# A nanobody against the surfactin synthase thioesterase subunit

The target was the surfactin synthase thioesterase subunit from Pseudomonadaceae, or possibly one domain of it. The site combined a stretch of β-sheet with neighboring helices and loops, and the binder was a 122-residue nanobody. Every structure and outcome here reflects a computed view of the interface, not a laboratory measurement.

Target sequence: MAPNEAGLVQWLADPAAPLSLVCFHCAGGSAQSFFPWKKAAAGVCELYAVEMPGRARRLREPFAASVAALAEGFARQCRELPDKPLLLFGHSLGALLAYETARRLLAEGTRRPLALLVSSRQSPDWLPVCAGLPELNDQALRDYLADLAGTPREVLENKAMMDLAVPVLQADLQLILGYRHEHARPLEIPVWVFGAVDDRQVSYESLLAWQRVGGAGFGLRMIEGGHFAVMERVEGVFGVVRGYGLV

Starting binder: EVQLVESGGGVVQPGGSLRLSCAASGFTVSKAVMYWYRQAAGIERELIASIFVSGRAMYADSVKGRFTISRDNSENTMYLQMNSLRAEDTGLYYCVKAPDPEWIIVFGGNVWGQGTLVTVSS

Computed backbone of the complex, before any changes:
Amino acid sequence: MAPNEAGLVQWLADPAAPLSLVCFHCAGGSAQSFFPWKKAAAGVCELYAVEMPGRARRLREPFAASVAALAEGFARQCRELPDKPLLLFGHSLGALLAYETARRLLAEGTRRPLALLVSSRQSPDWLPVCAGLPELNDQALRDYLADLAGTPREVLENKAMMDLAVPVLQADLQLILGYRHEHARPLEIPVWVFGAVDDRQVSYESLLAWQRVGGAGFGLRMIEGGHFAVMERVEGVFGVVRGYGLV
Amino acid sequence: EVQLVESGGGVVQPGGSLRLSCAASGFTVSKAVMYWYRQAAGIERELIASIFVSGRAMYADSVKGRFTISRDNSENTMYLQMNSLRAEDTGLYYCVKAPDPEWIIVFGGNVWGQGTLVTVSS
Repeated sequence: MAPNEAGLVQWLADPAAPLSLVCFHCAGGSAQSFFPWKKAAAGVCELYAVEMPGRARRLREPFAASVAALAEGFARQCRELPDKPLLLFGHSLGALLAYETARRLLAEGTRRPLALLVSSRQSPDWLPVCAGLPELNDQALRDYLADLAGTPREVLENKAMMDLAVPVLQADLQLILGYRHEHARPLEIPVWVFGAVDDRQVSYESLLAWQRVGGAGFGLRMIEGGHFAVMERVEGVFGVVRGYGLV
Repeated sequence: EVQLVESGGGVVQPGGSLRLSCAASGFTVSKAVMYWYRQAAGIERELIASIFVSGRAMYADSVKGRFTISRDNSENTMYLQMNSLRAEDTGLYYCVKAPDPEWIIVFGGNVWGQGTLVTVSS
């Protein structure tokens, strides 16, 4: 097994597609969150999703120590992808990881993403870092999973599956609590921000705050729905992706 | 030519109300993303309220519950109703049209009015 391939799952191989899209899942999620995106990606991009340690194909690996360590690892894997234009997308925690991965790719300069697309996450410099997140105790985490539209009903109704999901969510939320934004200069690529009008976890101001870190361009689009609306209604995201693929 | 003309600014006591108007020409207000910025002396401009083509409004936390953005399509005018005004609401208020019907785009293409002054004297 190639060491770098454990962290990226390819959901769609399309040699004719003009670009690659690498997607970063939310806290408690997995690469599986992006399997439904295959239809929208067809003819538009090659589709990759990250897999964080401690779940799915990486179940036996210890949970990640920090956002920085994850971002360094994912940047290495992005550098190994086929030589075609690259976009990064992240939802919730994944937005933070995509941002930090983009920073590392840009700093090294060998594989520059064309743009960063982020969904339903406060700007990386927004404080407090844990705004809208639950406490990390067992009951608060179970309540958080139950209140999220993104948790499958089959998991919510199965105690054993919930018992497996809670430690993963806890580890991922711990990454957010330990995160510190340490970049002095704005990002050198455009940032496209997606939000949902009924998302109780993320304020409008905190989404607008991405303009402080998006020095090369900033757009914000709001859609109807809650925290997972952007993940379920991908047309806005793929509208931007298609725009980067046109010549 | 797209033009925005603000009016309705003035002096008001704390706790008072004002309604700002933004008369638009050269486009239809219901077909655009529009917003209000304000600027206090020595501070960068702050986006405080937005209205999207759908009619949904979003607000900065500092004004949520006190300010209401709206539009009157027959008058081609956007409004900002400001209630429970505070000293920190003092500043120049700008009407802004986004260059795109779906996106707020900060780095170019916005059309700005000249601003209208609101003074909340304590």

Numbering is sequential along each chain rather than by an antibody scheme. In the starting binder's CDR2, S50, F52 and M58 gathered around target Y204, while R56 formed salt bridges with target D198 and E224. CDR3 lay along the target strand running from F218 to M222, and framework residues met target E205 and L208.

## CDR3 on the target's sheet

After mutation of W to S at position 103, the binder showed a large loss in predicted affinity relative to the starting design. Binder W103 had rested against target W192, F194, G219, L220, R221 and V240, and the mutant could not be placed reliably. A small polar serine presumably could not cover this largely nonpolar patch. The starting design remained the current lead.

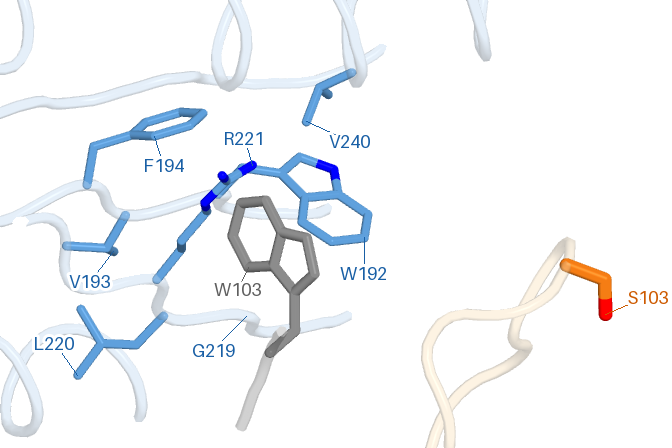
W to S at position 103, laid onto the earlier pose, with the old side chain gray, the new one orange and target residues including W192, F194 and R221 blue. Each close-up shows one of several predicted models, with close polar atoms joined by dashes; the description keeps to bonds found in a majority of the models.

Mutating P to A at position 99 and F to D at position 107 probably left the binder holding the target more tightly, by prediction, and this mutant became the current lead. Position 99 made no steady target contact with either side chain. Binder F107 had lain against target G215, G217 and F218, contacts the aspartate gave up. Binder V106 lost its backbone hydrogen bond to target F218, but binder I104 gained packing against target Y204 and L220. The loop may have settled better, though neither mutation could be credited alone.

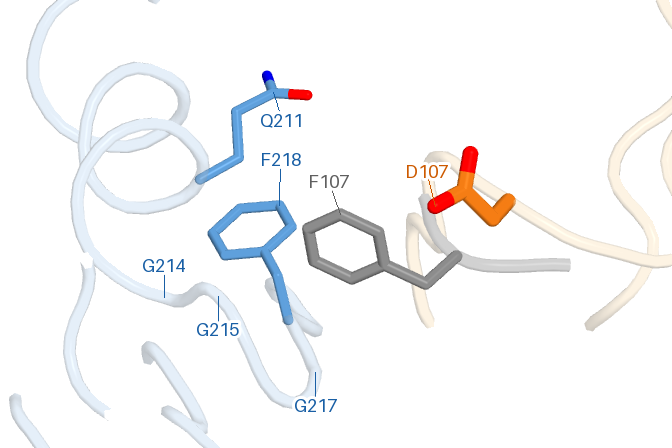
F to D at position 107, with target G215, G217 and F218.

## CDR2, CDR3 and the surface around target Y204

For S to L at position 50 with F to Y at position 52, the affinity prediction was a steep decline from the current lead. Binder S50 had hydrogen-bonded to target Y204, and binder F52 had touched target Y204 and M222. No dependable pose emerged, and the mutant was dropped. Leucine removed a hydroxyl and both mutations added bulk, so lost bonding or crowding may have been responsible.

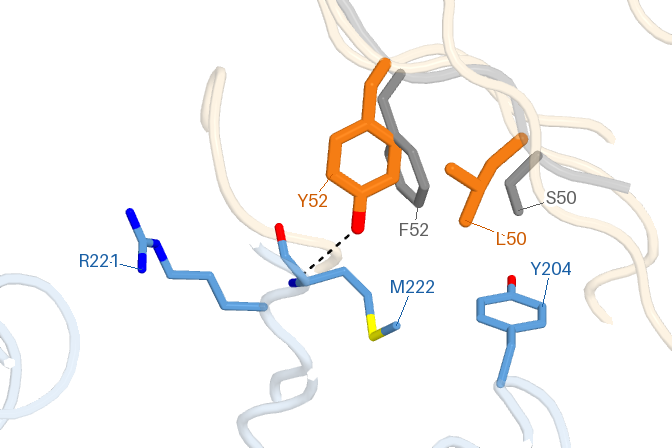
S to L at position 50 and F to Y at position 52, with target Y204, R221 and M222.

In modelled binding, Y to R at position 59, W to S at position 103 and I to V at position 105 put the binder roughly on par with the current lead, which was retained. The pose shifted. Binder S103 only grazed target R221, M222 and I223, binder R59 made no steady contact, and binder S50 left target Y204. In exchange, binder V105 met target R221, binder F52 reached target I223 and E224, and binder S54 hydrogen-bonded to that glutamate. These contacts may have offset the loss of tryptophan, so costly on its own.

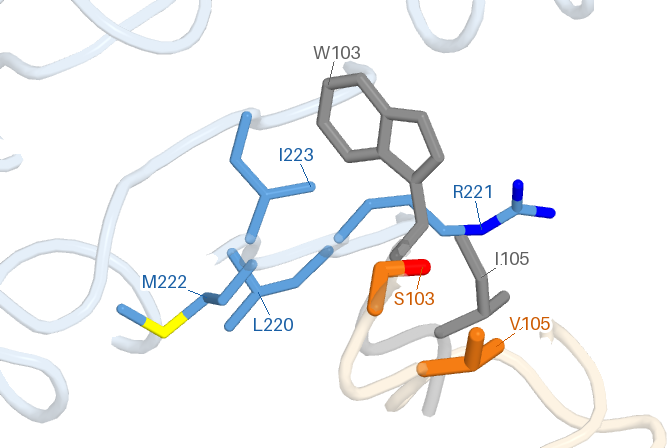
W to S at position 103 and I to V at position 105 near target L220 to I223, with the old binder laid onto the new pose.

After S to V at position 50, M to L at position 58 and I to V at position 105, the binder showed approximate parity in predicted affinity with the current lead, and the mutations were not kept. Binder V50 lacked the serine's contacts with target Y204. Binder L58 touched target V197, whereas methionine had also reached Y204 and M222. Position 105 brushed target L220 and R221 instead of F218 and G219. Because the pose was different, parity did not establish that these side chains suited the original arrangement.

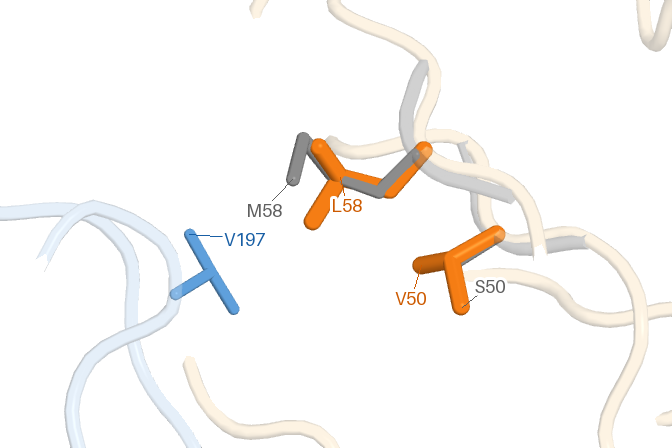
M to L at position 58 and S to V at position 50, with target V197 and the old binder laid onto the new pose.

## Salt bridges and the strand edge

Mutation of E to M at position 102 was predicted to leave the binder less tightly bound, so the current lead stood. Binder E102 had formed a salt bridge with target R221. Methionine lay against the same arginine but could not complement its positive charge, the likely cause of the loss.

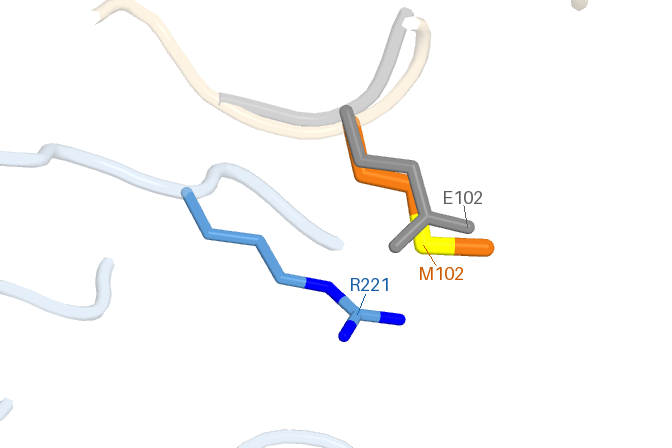
E to M at position 102, with target R221.

The computed affinity for S to I at position 50, M to V at position 58 and I to Y at position 105 marked a decline from the current lead. In a shifted pose, binder Y105 engaged target L208, Q211 and F218, with a hydrogen bond to Q211 and a backbone bond to target L220, far more than isoleucine had done. Binder I50 and V58 still touched target Y204, but the serine's hydrogen bond was gone, and binder F52 and I104 had left that ring. The losses apparently outweighed the gains, and the mutant was set aside.

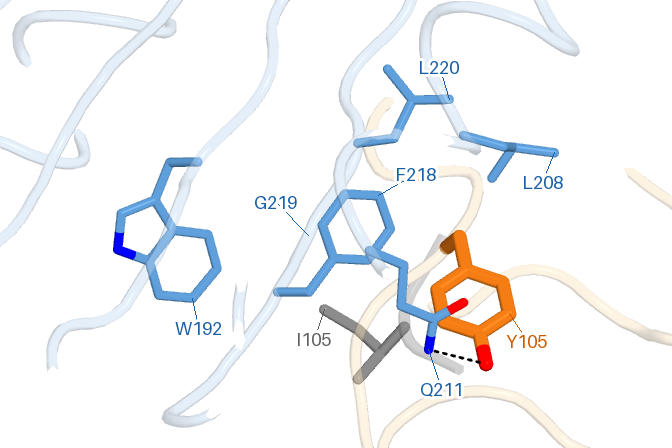
I to Y at position 105, with target L208, Q211, F218 and L220.

In predicted binding, R to G at position 56, W to M at position 103 and I to L at position 104 made the binder far inferior to the current lead, which stayed in place. No convincing complex was obtained. Glycine could not supply the salt bridges to target D198 and E224, and methionine lacked the broad ring that had covered the sheet. Leucine reshaped a residue that had packed against target Y204 and L220 and paired with the L220 backbone. The separate costs could not be resolved.

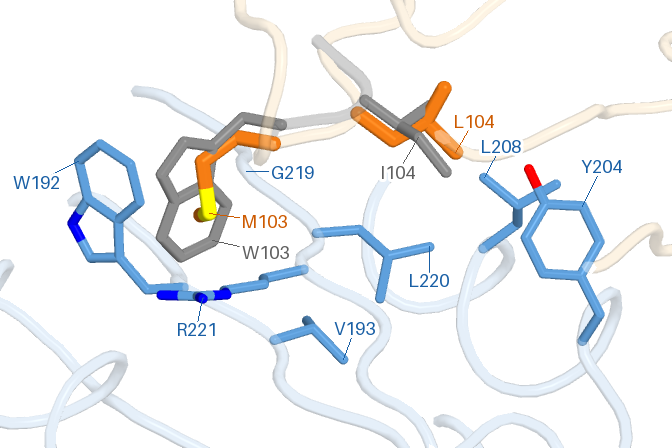
W to M at position 103 and I to L at position 104, with target W192, Y204, L220 and R221.

After F to D at position 52 and R to M at position 56, the binder showed a large loss in expected affinity, and the current lead was unchanged. The mutant had no well-defined pose. It lacked both the ring that had met target Y204 and M222 and the positive charge that had paired with target D198 and E224. An added carboxylate near those acidic residues may also have been repelled.

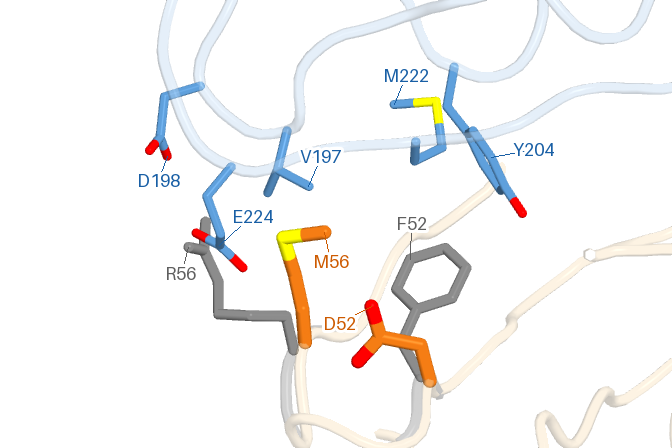
F to D at position 52 and R to M at position 56, laid onto the earlier pose near target D198, Y204, M222 and E224.

## The bases of the binding loops

Mutation of A to S at position 98 probably tightened binding, according to the prediction, and this mutant became the current lead. Neither side chain made steady contact with the target, although binder S54 gained a hydrogen bond to target E224. An indirect effect on loop conformation was plausible, but the contacts did not show how it arose.

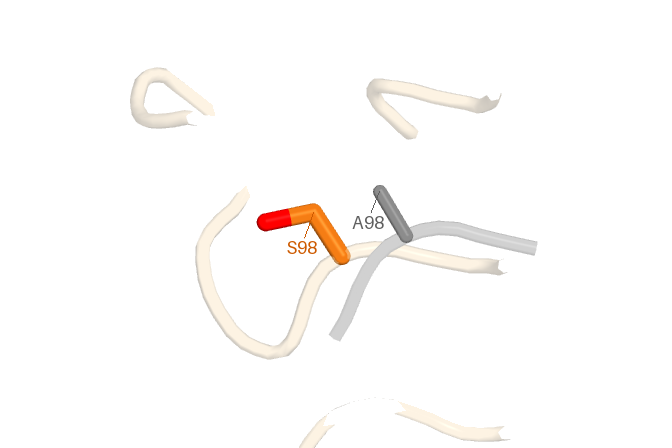
A to S at position 98, with no target residue near enough to be drawn.

For S to E at position 50, predicted affinity fell far below that of the current lead, and the mutation was discarded. The serine had fitted against target Y204 and hydrogen-bonded to it, whereas the mutant could not be positioned with confidence. A long, charged side chain was presumably hard to bury beside that ring.

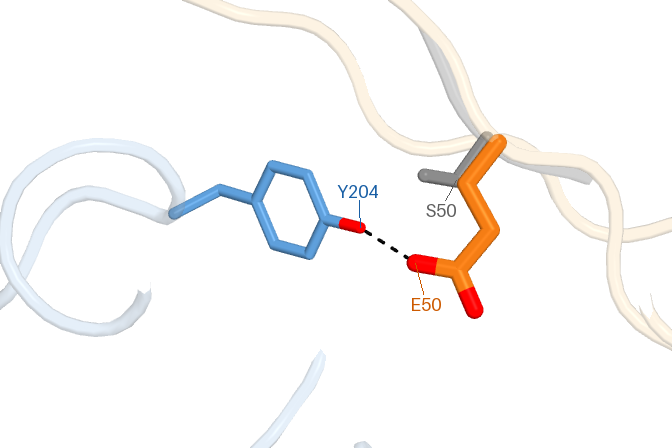
S to E at position 50, with target Y204.

## The hydrophobic stretch of CDR3

In modelled binding, W to Y at position 103 left the binder about level with the current lead, which kept its tryptophan. The pose was different. Tyrosine retained target F194 and R221 but exchanged the rest of the tryptophan's patch for target M222, I223 and G236. Another aromatic ring could apparently find comparable packing.

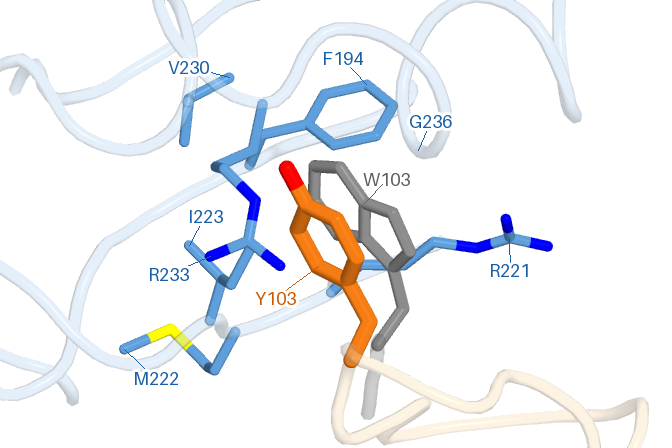
W to Y at position 103 near target F194, R221, M222, I223 and G236, with the old binder laid onto the new pose.

After W to Q at position 103 and V to Y at position 106, the binder showed a loss in predicted affinity relative to the current lead, and neither mutation was kept. Of the tryptophan's partners, glutamine retained only target R221. Binder V106 had touched target Q211 and F218, while tyrosine met L208, F218 and L220 and bonded to the L220 backbone. As the pose shifted, binder F52 gained contacts, but binder S50 left target Y204 and binder L47 left target L208. The new packing seemingly did not repay these losses.

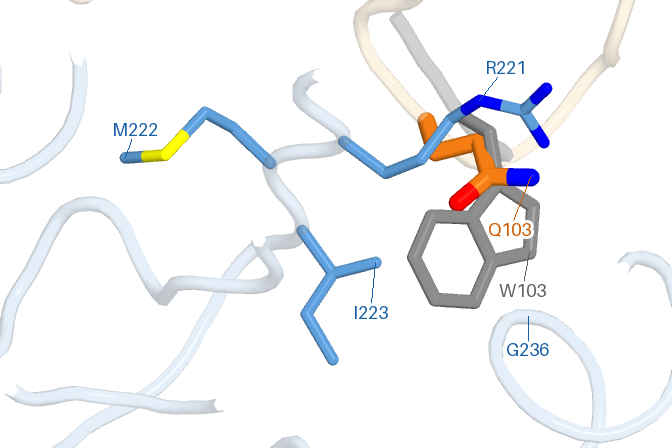
W to Q at position 103 near target R221, M222 and I223, with the old binder laid onto the new pose.

Together, V to L at position 33, I to F at position 105 and V to P at position 106 were predicted to leave the binder much more tightly bound, making this mutant the current lead. Binder I105 had only skimmed target F218 and G219, whereas phenylalanine settled against W192 and G219. Proline preserved the valine's contacts with target Q211 and F218, and position 33 still made no steady contact. Binder I104 gained packing with target L208, as did binder D61 with target E205. Aromatic contact and a stiffer loop were plausible contributors, but no mutation was tested alone.

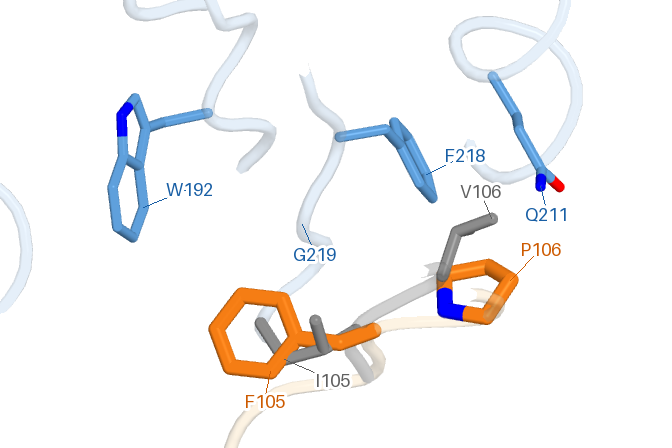
I to F at position 105 and V to P at position 106, with target W192, Q211, F218 and G219.

For Y to W at position 59, E to V at position 102 and I to V at position 104, computed affinity showed no clear departure from the current lead, which was retained. Position 59 still just brushed target Y204. Binder V102 touched target R221 without a salt bridge, and binder V104 kept its packing and backbone bond with target L220 but no longer reached Y204 or L208. Binder M58 gained contact with target M222. The contacts did not fully explain why losing the charge was tolerated here but not with methionine at position 102.

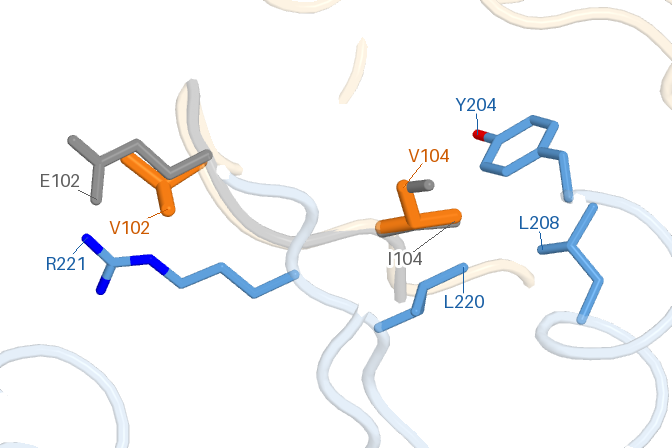
E to V at position 102 and I to V at position 104, with target Y204, L208, L220 and R221.

## The interface as a whole

The best design, predicted to bind far better than the start, carried V to L at position 33, A to S at position 98, P to A at position 99, I to F at position 105, V to P at position 106 and F to D at position 107.

Final binder: EVQLVESGGGVVQPGGSLRLSCAASGFTVSKALMYWYRQAAGIERELIASIFVSGRAMYADSVKGRFTISRDNSENTMYLQMNSLRAEDTGLYYCVKSADPEWIFPDGGNVWGQGTLVTVSS

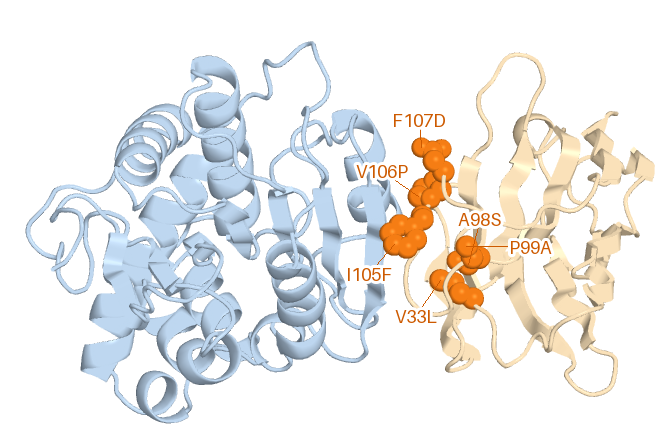
The final complex, with the target pale blue, the binder pale orange and side chains that differ from the start as orange spheres.

The predictions favored a binder that held both the target's sheet and its Y204 helix. In CDR3, this meant a large aromatic residue at 103, a branched nonpolar residue at 104 whose backbone paired with target L220, and phenylalanine and proline at 105 and 106 against target W192 and F218. An acidic residue at 102 suited target R221, though it was dispensable in one combination. Binder L33, S98, A99 and D107 appeared in favored mutants without steadily touching the target.

In CDR2, the predictions favored a small hydrogen-bonding residue at 50, nonpolar packing from 52 and 58 around target Y204, and a positive charge at 56 facing target D198 and E224. They disfavored mutants with bulky or charged side chains at 50, those lacking arginine at 56, and usually those with a polar, nonaromatic residue at 103. Mutants that moved the binder to a new pose at best matched the current lead.